# Reading a helical minibinder against a hemerythrin-like domain, substitution by substitution

The target is a hemerythrin-like domain-containing protein from Pseudomonadota, a member of a family of mostly helical bundles. The binder is a 79-residue helical minibinder. Every structure and every effect described here is computed; nobody has measured binding for any of these proteins.

Target sequence: MLVKIIHKQHLDLRELFMQHQEFLLQGQLDEALTCLNSFNVCHQAHAELEERYLFPEFAKIERQSRWDISLYEKEHEKIASLSETISNDLFWLSEQQLTESQMRRNIIALLDKEKTFKGLTEHHEEREEEAMLKELDEKLDAKHIKQLASDIKYTWAEVMGGIKHIPTLSRQAD

Starting binder sequence: MFENPVEFLERLAAGELSEEEIRREIKKFASFLHDALKEIFERLGREKAEEAAEALEKLPDHEVPEAQVRWFRVFLERQ

Computed backbone of the complex, before any changes:
């Protein structure tokens, strides 16, 4: 149950980040920054949901996987730090008066950082789904899992309901 | 120009910012407003944090402030 709920959040976050990258590739920097800010808020809320509801439970169980809670915590810190760097870089770029060539070169440089960011987040997400979340689903009782799922879904729904400028998925559906 | 989003929120709540300043600073800080609201809550109390959140809610057509405020209100529910 928890694996499915969190996996869906990971997919939603990947889609938001892809939409940001589509605007970035088109040179639409204000729209790219808006999408990136929407992604960041959702991503930060996702990380906090895990830290508030899942990490304490994982610390209590008899862990079988080799990765303890401190690894997941450090990955969250590293991801947040790189996200902030990317955000600051894009804001700076959005304020510049550049030639088209200068703009494209800066977009390429930012996409290189974003490749590192995507690699880091995807690896982290896979570890959560294959290890921590699988163990929680196996070891917690069903009533407790239902309560955790309810709390996680409530917060996620509130944050997502506040996102006003998410591009439509019509291009994706084509 | 502000160095951090807490100073931005404090000035916004006090009515000290022009529309141009608000537009620029929101563009810069949109991803960090939830943590800034929590910091105001911790340093200055619930009433000051709610004043800042209300000031954000009143901003027209600005990205992400509603999501940050909604997220902050979930945090308050659990206090």
């Amino acid at each position: 149950m928890l694996v499915k709920i969190i996996h869906k959040q990971h997919l939603d976050l990947r889609e938001l980040f892809m939409q940001h990258q589509e605007f970035l590739l088109q040179g639409q920097l204000d729209e790219a920054l808006t999408c990136l800010n929407s992604f960041n808020v959702c991503h930060q809320a996702h990380a906090e949901l895990e830290e508030r509801y899942l990490f304490p439970e994982f610390a209590k169980i008899e862990r079988q996987s080799r990765w303890d809670i401190s690894l997941y915590e450090k990955e969250h810190e590293k991801i947040a730090s790189l996200s902030e760097t990317i955000s600051n870089d894009l804001f700076w770029l959005s304020e510049q008066q550049l030639t088209e060539s200068q703009m494209r070169r800066n977009i390429i440089a930012l996409l290189d950082k974003e490749k590192t960011f995507k690699g880091l987040t995807e690896h982290h997400e896979e570890r959560e789904e294959e290890a921590m979340l699988k163990e929680l689903d196996e070891k917690l009782d069903a009533k407790h899992i239902k309560q955790l799922a309810s709390d996680i879904k409530y917060t996620w729904a509130e944050v997502m309901g506040g996102i006003k400028h998410i591009p439509t998925l019509s291009r994706q559906a084509d | 120009m502000f160095e951090n989003p807490v100073e931005f929120l404090e000035r916004l709540a006090a009515g000290e910012l022009s529309e141009e300043e608000i537009r620029r600073e929101i563009k810069k800080f949109a991803s960090f407003l939830h943590d800034a609201l929590k910091e105001i809550f911790e340093r200055l109390g619930r009433e000051k944090a709610e004043e800042a959140a209300e000031a954000l809610e009143k901003l027209p057509d600005h990205e992400v402030p509603e999501a940050q405020v909604r997220w902050f209100r979930v945090f308050l529910e659990r206090q």

## The site

The binder covers a mostly helical face of the target, built from residues 30–53, 84–95 and 154–162, with a loop at 163–165. Acids are scattered across it: D30, E48, E84, E95 and E158. Between them lie greasy or aromatic patches, including L33, V41, A45, F91, Y154 and V159. R52, K164 and H165 supply basic character.

In the starting model, three parts of the binder meet this face. Helix 2 brings K27 and K28, a short loop brings A30 and S31, and helix 3 brings F32 and K38. Helix 5 supplies the longest stretch, from V64 to R78. Each mutant below is compared with the baseline, meaning the best design so far, which at first is the starting design.

## K27R

K27 sits on helix 2, where it forms salt bridges with target D30 and E95, hydrogen-bonds to S94 and lies against L33 and F91. The substitution keeps the positive charge on a larger head group.

It seems that K27R, when placed in the baseline, is strongly unfavorable to predicted binding, so the baseline stands. R27 keeps both salt bridges, the S94 hydrogen bond and the F91 contact, but loses L33. Arginine's bulkier head group may fit less well here, though so small a change in contacts hardly explains so large a drop.

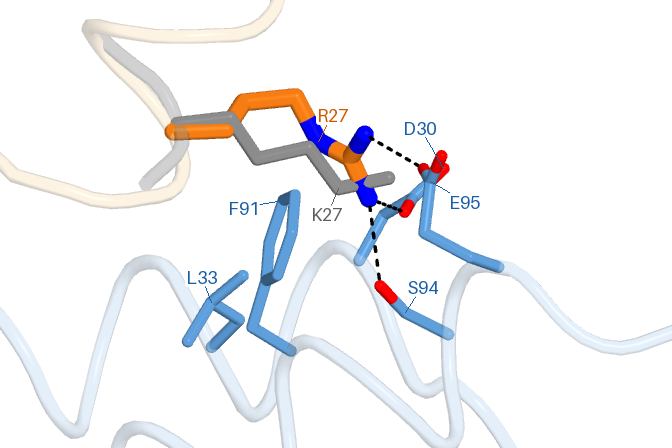
Close-up of K27R, with the old side chain in gray, the new one in orange and target residues D30, L33, F91, S94 and E95 in blue. Throughout, dashed lines are the polar contacts of just the one model drawn; the description keeps to bonds found in a majority of the models.

## V64L + Q68Y + E77W

All three positions are on helix 5. In the baseline, V64 nestles against target N37, S38 and V41, Q68 rests on V41, and E77 contacts Y154 and hydrogen-bonds to it.

If V64L + Q68Y + E77W is made, binding to the target is likely to be far poorer, and the baseline is kept. The model does not settle on a reliable arrangement, so there are no new contacts to read. Adding bulk at three places along one helix may crowd the interface, but the individual effects can't be separated.

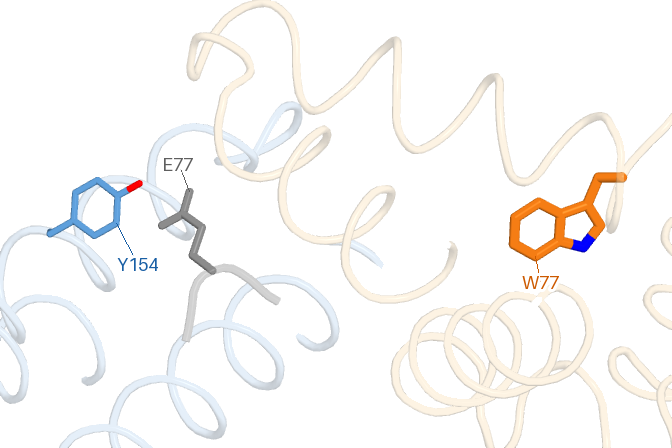
Close-up of E77W, laid onto the earlier design's pose, with target residue Y154.

## K27V + E66A + R78Y

This mutant returns to K27 and its acidic partners D30 and E95. It also trims E66, which lies against target G162, and replaces R78, which contacts R52 and Y53 and hydrogen-bonds to Y53 despite its like charge with R52. Both of the latter are on helix 5.

As for K27V + E66A + R78Y, the binder ends up binding much worse by prediction, and the baseline is unchanged. Again no trustworthy pose emerges. Valine cannot form salt bridges with D30 and E95, which is a plausible contributor, but the other two changes may share the blame.

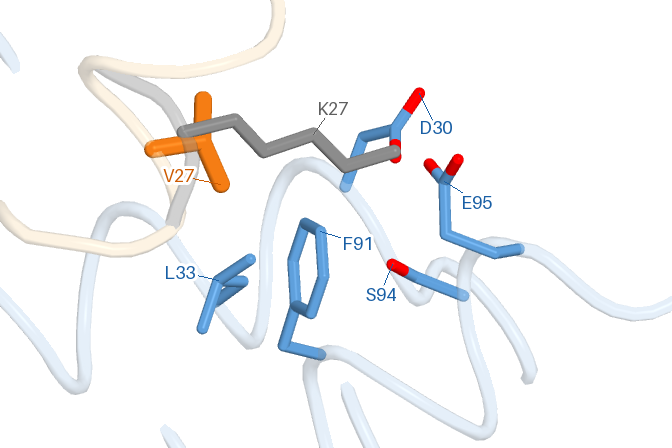
Close-up of K27V, laid onto the earlier design's pose, with target residues D30, L33, F91, S94 and E95.

## V64Y + Q68M + R78H

Three helix 5 positions change again: V64 beside N37, S38 and V41; Q68 on V41; and R78 beside R52 and Y53.

The V64Y + Q68M + R78H mutant, modelled in complex with the target, is seemingly a much weaker binder, so it is not carried forward. Y64 now hydrogen-bonds to T34 and touches N37, M68 keeps V41, and H78 hydrogen-bonds to R52 and Y53. The whole binder shifts, however, and helix 2 loses the R24 salt bridge to E95 and the K27 hydrogen bond to S94. The larger tyrosine may help displace the binder, though the trio doesn't isolate it.

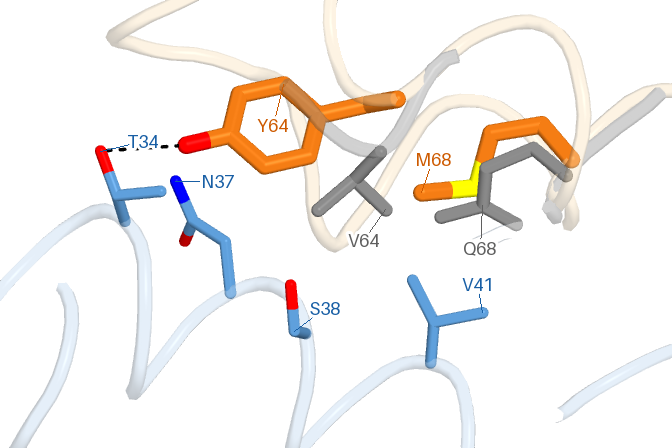
Close-up of V64Y and Q68M, with target residues T34, N37, S38 and V41.

## W71R

W71 is near the middle of helix 5. Its ring covers target Q44, A45, E48 and V159, and it hydrogen-bonds to E48. Arginine is also long, but carries a positive charge.

Relative to the baseline, W71R seems to disfavor complex formation strongly, and the baseline remains. No dependable pose is predicted. A charge is poorly suited to the nonpolar surface of A45 and V159, and the nearby acid E48 evidently does not make up for that in the prediction.

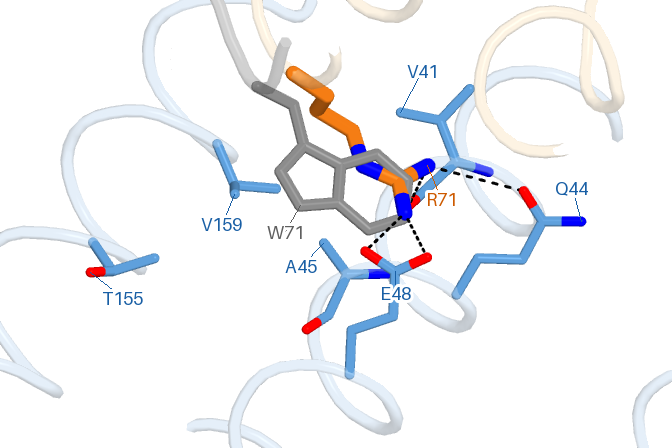
Close-up of W71R, with target residues V41, Q44, A45, E48, T155 and V159.

## W71L

The same tryptophan is now replaced by leucine, which is smaller, nonpolar and unable to hydrogen-bond through its side chain.

It seems that W71L, when placed in the baseline, is inconsequential for predicted binding; the baseline is retained. L71 still covers Q44, A45 and V159 but gives up E48. Binder H34, on helix 3, picks up a hydrogen bond to E48, while V64 loses S38 and V41. A nonpolar side chain appears to be enough here, with gains and losses elsewhere roughly balancing.

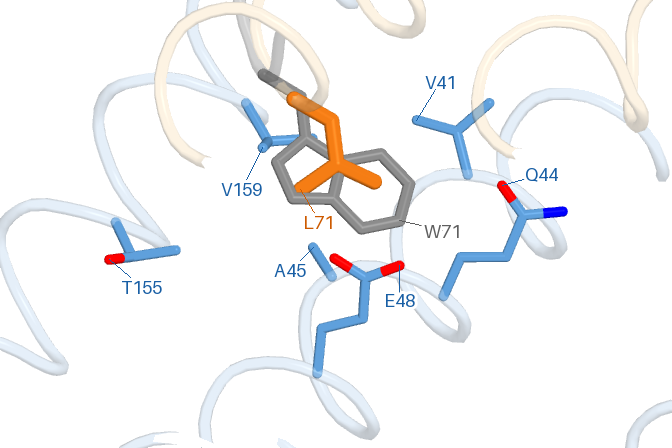
Close-up of W71L, with target residues V41, Q44, A45, E48, T155 and V159.

## K27D

K27 again, with its salt bridges to D30 and E95, its hydrogen bond to S94 and its contacts with L33 and F91. Aspartate is shorter and reverses the charge.

If K27D is made, binding to the target is likely to be far poorer, and the baseline is left as it was. The prediction gives no convincing pose. An acid facing D30 and E95 would be expected to meet repulsion where lysine found attraction.

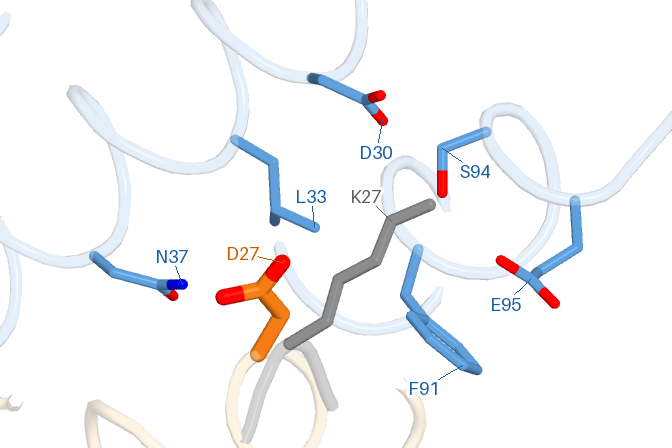
Close-up of K27D, laid onto the earlier design's pose, with target residues D30, L33, N37, F91, S94 and E95.

## F32K

F32 opens helix 3, and its aromatic ring lies against target E84. Lysine exchanges that ring for a flexible, positively charged chain.

As for F32K, the binder ends up binding better by prediction, and this mutant becomes the baseline. K32 forms a salt bridge with E84. Nearby changes are mixed: binder E63 gains contact with K164, while V64 loses V41 and R78 loses R52. The likely reason is charge, since an acid is a better partner for lysine than for a phenyl ring.

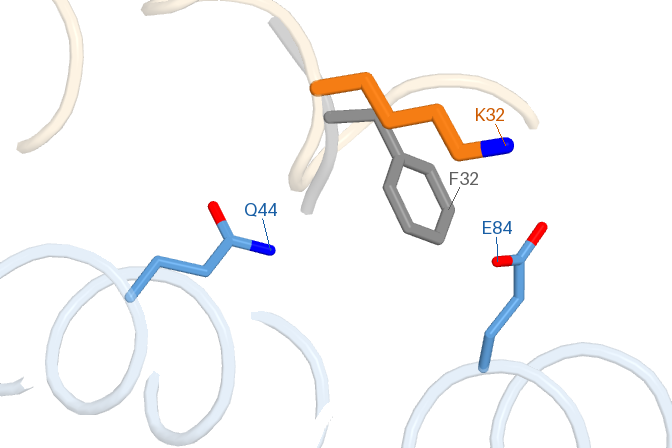
Close-up of F32K, with target residues Q44 and E84.

## A30G + W71L + R78Q

With K32 in place, three more positions change. A30, in the loop before helix 3, touches target N37. W71 covers Q44, A45, E48 and V159 and hydrogen-bonds to E48. R78, near the end of helix 5, now makes only marginal contact with Y53, D151, Y154 and T155.

The A30G + W71L + R78Q mutant, modelled in complex with the target, is seemingly a stronger binder, and all three substitutions join F32K in the baseline. G30 is barely in reach of N37, and L71 keeps Q44, A45 and V159. Q78 hydrogen-bonds to R52 and Y53, with its backbone also bonding to R52. Removing a positive charge beside R52 may help, but the gain belongs to the group; W71L alone made no difference in the earlier baseline.

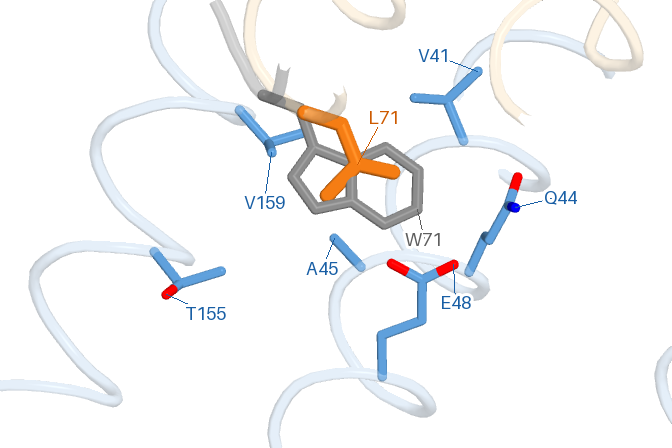
Close-up of W71L, with target residues V41, Q44, A45, E48, T155 and V159.

## K38R

K38, on helix 3, forms a salt bridge with target E48. Arginine keeps the charge.

Relative to the baseline, K38R seems to leave complex formation with the target unaffected, and the baseline stays. R38 makes the same salt bridge. Around it, H34 trades its hydrogen bond to E48 for one to Q44, and Q78 loses its bond to Y53. Either basic side chain seems able to satisfy E48.

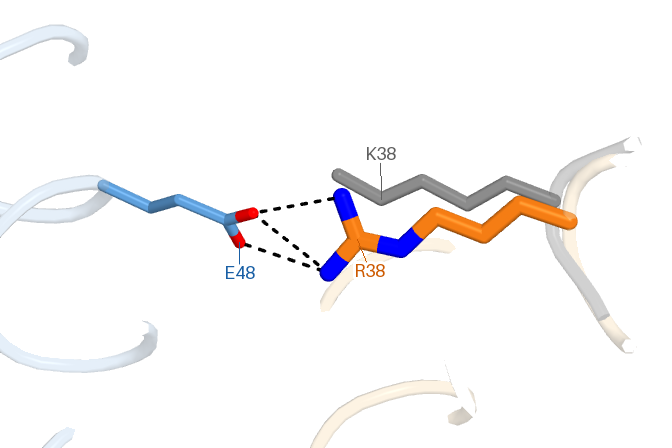
Close-up of K38R, with target residue E48.

## G30K

G30 is the loop glycine introduced with the current baseline, and it scarcely contacts target N37. Lysine adds a long, charged side chain.

It seems that G30K, when placed in the baseline, is strongly unfavorable to predicted binding, and the glycine stays. No pose can be trusted, so the contacts offer no explanation. The tight junction between loop and target may simply lack room for a side chain this long.

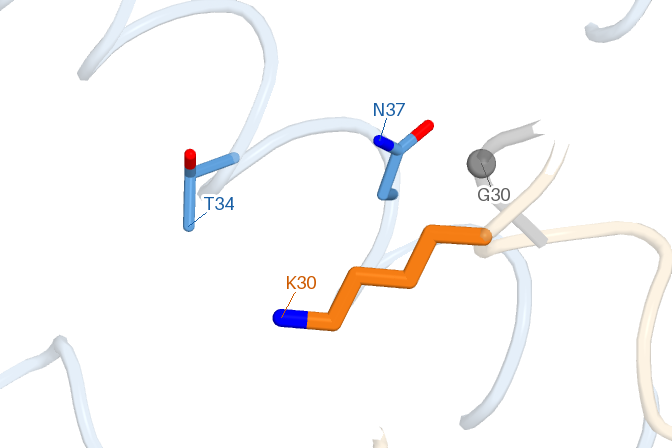
Close-up of G30K, with target residues T34 and N37.

## E63R

E63 stands at the start of helix 5. Its side chain hydrogen-bonds to target S38, H165 and the backbone of K164, and it rests against H165. Arginine reverses its charge.

If E63R is made, binding to the target is likely to be poorer, so the baseline keeps its glutamate. R63 lies against T34 and H165, but all of the hydrogen bonds are gone. Bringing a positive charge toward basic K164 is a probable cost.

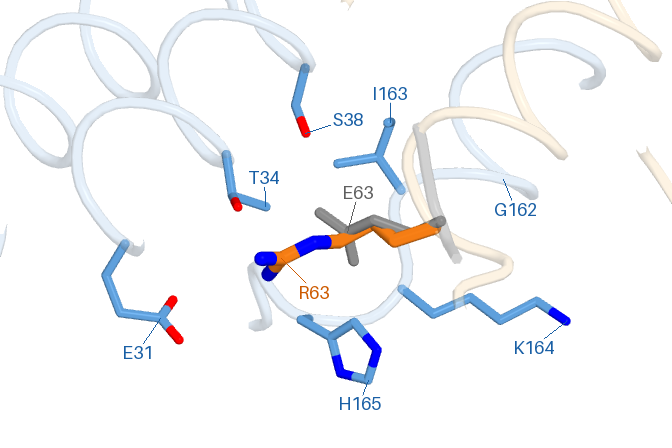
Close-up of E63R, with target residues E31, T34, S38, G162, I163, K164 and H165.

## K32N + R70H + E77V

K32 forms a salt bridge with target E84 and hydrogen-bonds to N88. On helix 5, R70 lies against E158, G161 and G162, and its side chain hydrogen-bonds to the backbone of E158. E77 contacts and hydrogen-bonds to Y154.

As for K32N + R70H + E77V, the binder ends up binding much worse by prediction, and none of the three is kept. N32 and V77 have no lasting contact with the target, and H70 retains only E158. E63 also loses its hydrogen bonds. The shorter or nonpolar replacements give up several polar contacts at once, which probably matters, though the shares are unknown.

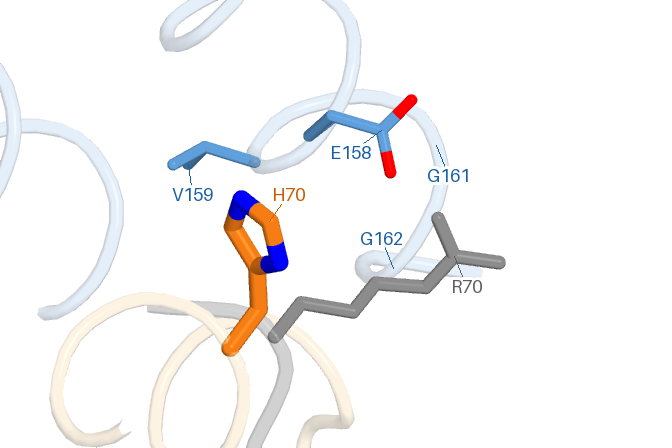
Close-up of R70H, with target residues E158, V159, G161 and G162.

## K27E + G30L + E63D

This mutant reverses the charge of K27, which pairs with D30 and E95. It places a branched side chain at G30, near N37, and shortens E63, which hydrogen-bonds to S38, H165 and the backbone of K164.

The K27E + G30L + E63D mutant, modelled in complex with the target, is seemingly a much weaker binder, and the baseline holds. No believable pose results. Glutamate opposite D30 and E95 should be repelled, which is one likely factor among three.

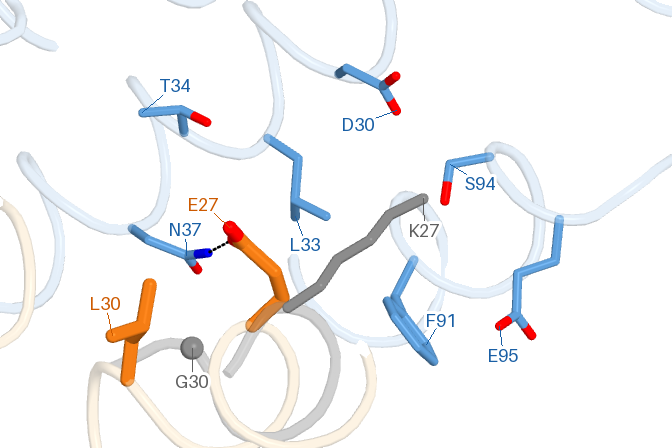
Close-up of K27E and G30L, with target residues D30, L33, T34, N37, F91, S94 and E95.

## K32R + E77M + Q78E

K32 engages E84 and N88, E77 hydrogen-bonds to Y154, and Q78 hydrogen-bonds to R52 and Y53. The substitutions respectively keep a charge, remove one and add one.

Relative to the baseline, K32R + E77M + Q78E seems to disfavor complex formation with the target, and the baseline is unaltered. R32 makes only glancing contact with E84, M77 does little more with Y154, and E78 lies against R52 without its predecessor's hydrogen bonds. The shared loss of polar contacts is a reasonable explanation, but no single change can be held responsible.

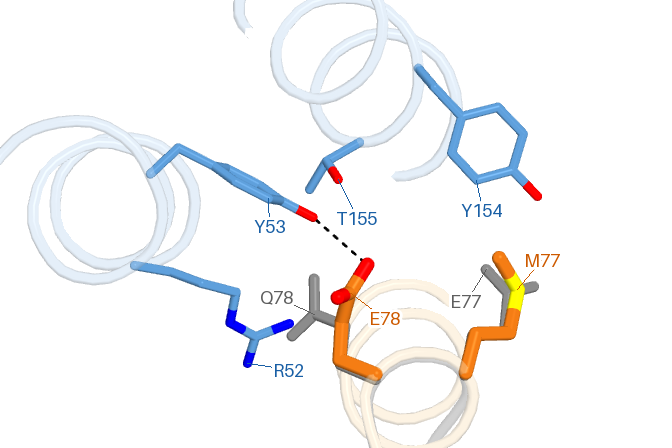
Close-up of Q78E and E77M, with target residues R52, Y53, Y154 and T155.

## E66S + Q68E + L71Y

Three helix 5 positions change: E66 against target G162, Q68 against V41, and L71 across Q44, A45 and V159.

It seems that E66S + Q68E + L71Y, when placed in the baseline, is strongly unfavorable to predicted binding, and the baseline persists. Locally, the contacts look respectable: S66 hydrogen-bonds to K164, E68 stays on V41, and Y71 hydrogen-bonds to E48. H34, however, loses both Q44 and E48. These contacts don't account for the size of the drop, although a charge placed against V41 could contribute.

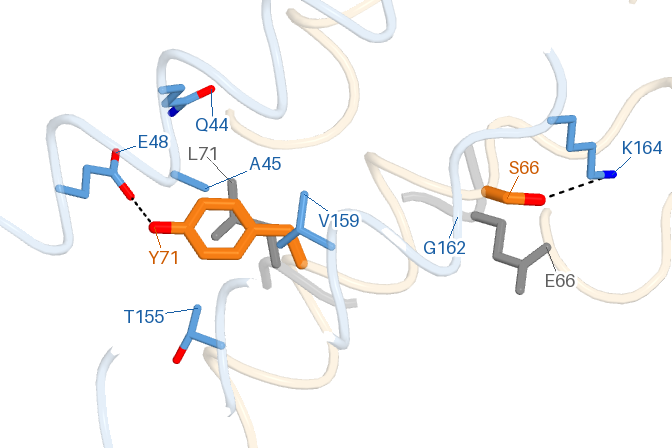
Close-up of L71Y and E66S, with target residues Q44, A45, E48, T155, V159, G162 and K164.

## K32F

This substitution restores the original phenylalanine in the current baseline, where K32 has a salt bridge with E84 and a hydrogen bond to N88.

If K32F is made, binding to the target is likely to be far poorer, and lysine is retained. F32 still lies against E84, but the salt bridge and the N88 bond disappear. S31 gains hydrogen bonds to N37, N40 and Q44, apparently without compensating. As before, the acid seems to favor a positive partner.

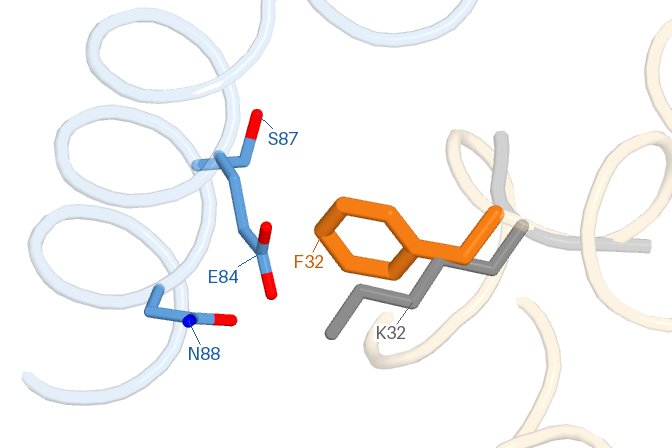
Close-up of K32F, with target residues E84, S87 and N88.

## K27S + S31V + E66R

K27 has its salt bridges to D30 and E95, S31 sits in the loop against N40, and E66 lies on helix 5 against G162.

As for K27S + S31V + E66R, the binder ends up binding much worse by prediction, leaving the baseline in place. S27 keeps F91, and its backbone hydrogen-bonds to N37, but both salt bridges vanish. V31 still touches N40, while R66 finds no stable partner. Losing the charge at 27 is a likely contributor, not a proven sole cause.

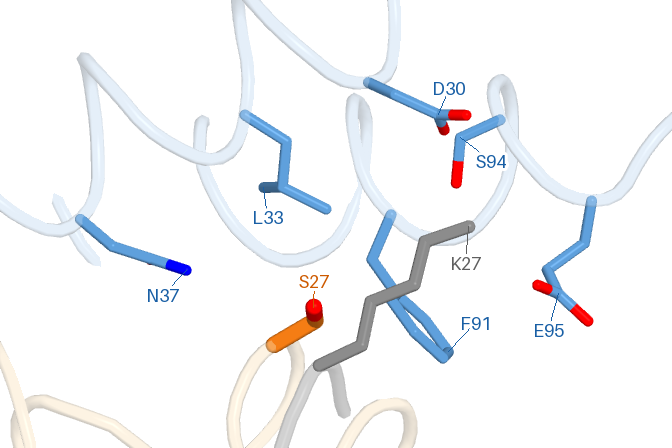
Close-up of K27S, with target residues D30, L33, N37, F91, S94 and E95.

## The best design

The best design carries F32K + A30G + W71L + R78Q, and it is predicted to bind far better than the starting design.

Final binder sequence: MFENPVEFLERLAAGELSEEEIRREIKKFGSKLHDALKEIFERLGREKAEEAAEALEKLPDHEVPEAQVRLFRVFLEQQ

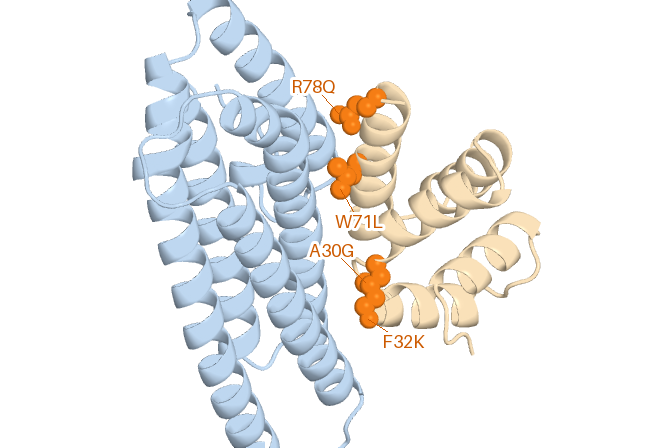
The whole final complex, with the target in pale blue, the binder in pale orange and the side chains that differ from the start shown as orange spheres.

## What this target wants from a binder

The predictions favor positive charge opposite the target's acids. The clearest case is K27, between D30 and E95. Arginine and aspartate each fail there on their own, and valine, glutamate and serine fail in company, so the site appears to want lysine specifically. At position 32, lysine facing E84 is favored over phenylalanine in both directions of the exchange; arginine and asparagine were tried only alongside other changes. Position 38, facing E48, accepts lysine or arginine.

Helix 5 needs more varied chemistry. Position 71 wants an uncharged, nonpolar side chain over A45 and V159: tryptophan and leucine are about equal, arginine is strongly disfavored, and tyrosine remains uncertain because it came with other changes. Position 63 favors glutamate near S38, K164 and H165, and arginine there is predicted to hurt. Glutamine at 78 suits R52 and Y53 and belongs to the best design, but its separate contribution is unknown.

In the loop, position 30 should stay small. Alanine and glycine both appear in workable designs, whereas lysine is strongly disfavored. V64, E66, Q68, R70 and E77 are sensibly left alone, since every mutant that altered them was predicted to be worse, though always with several changes at once. Above all, the predictions advise against placing acids opposite D30 and E95, a positive charge against the A45 and V159 patch, or a long side chain in the tight loop.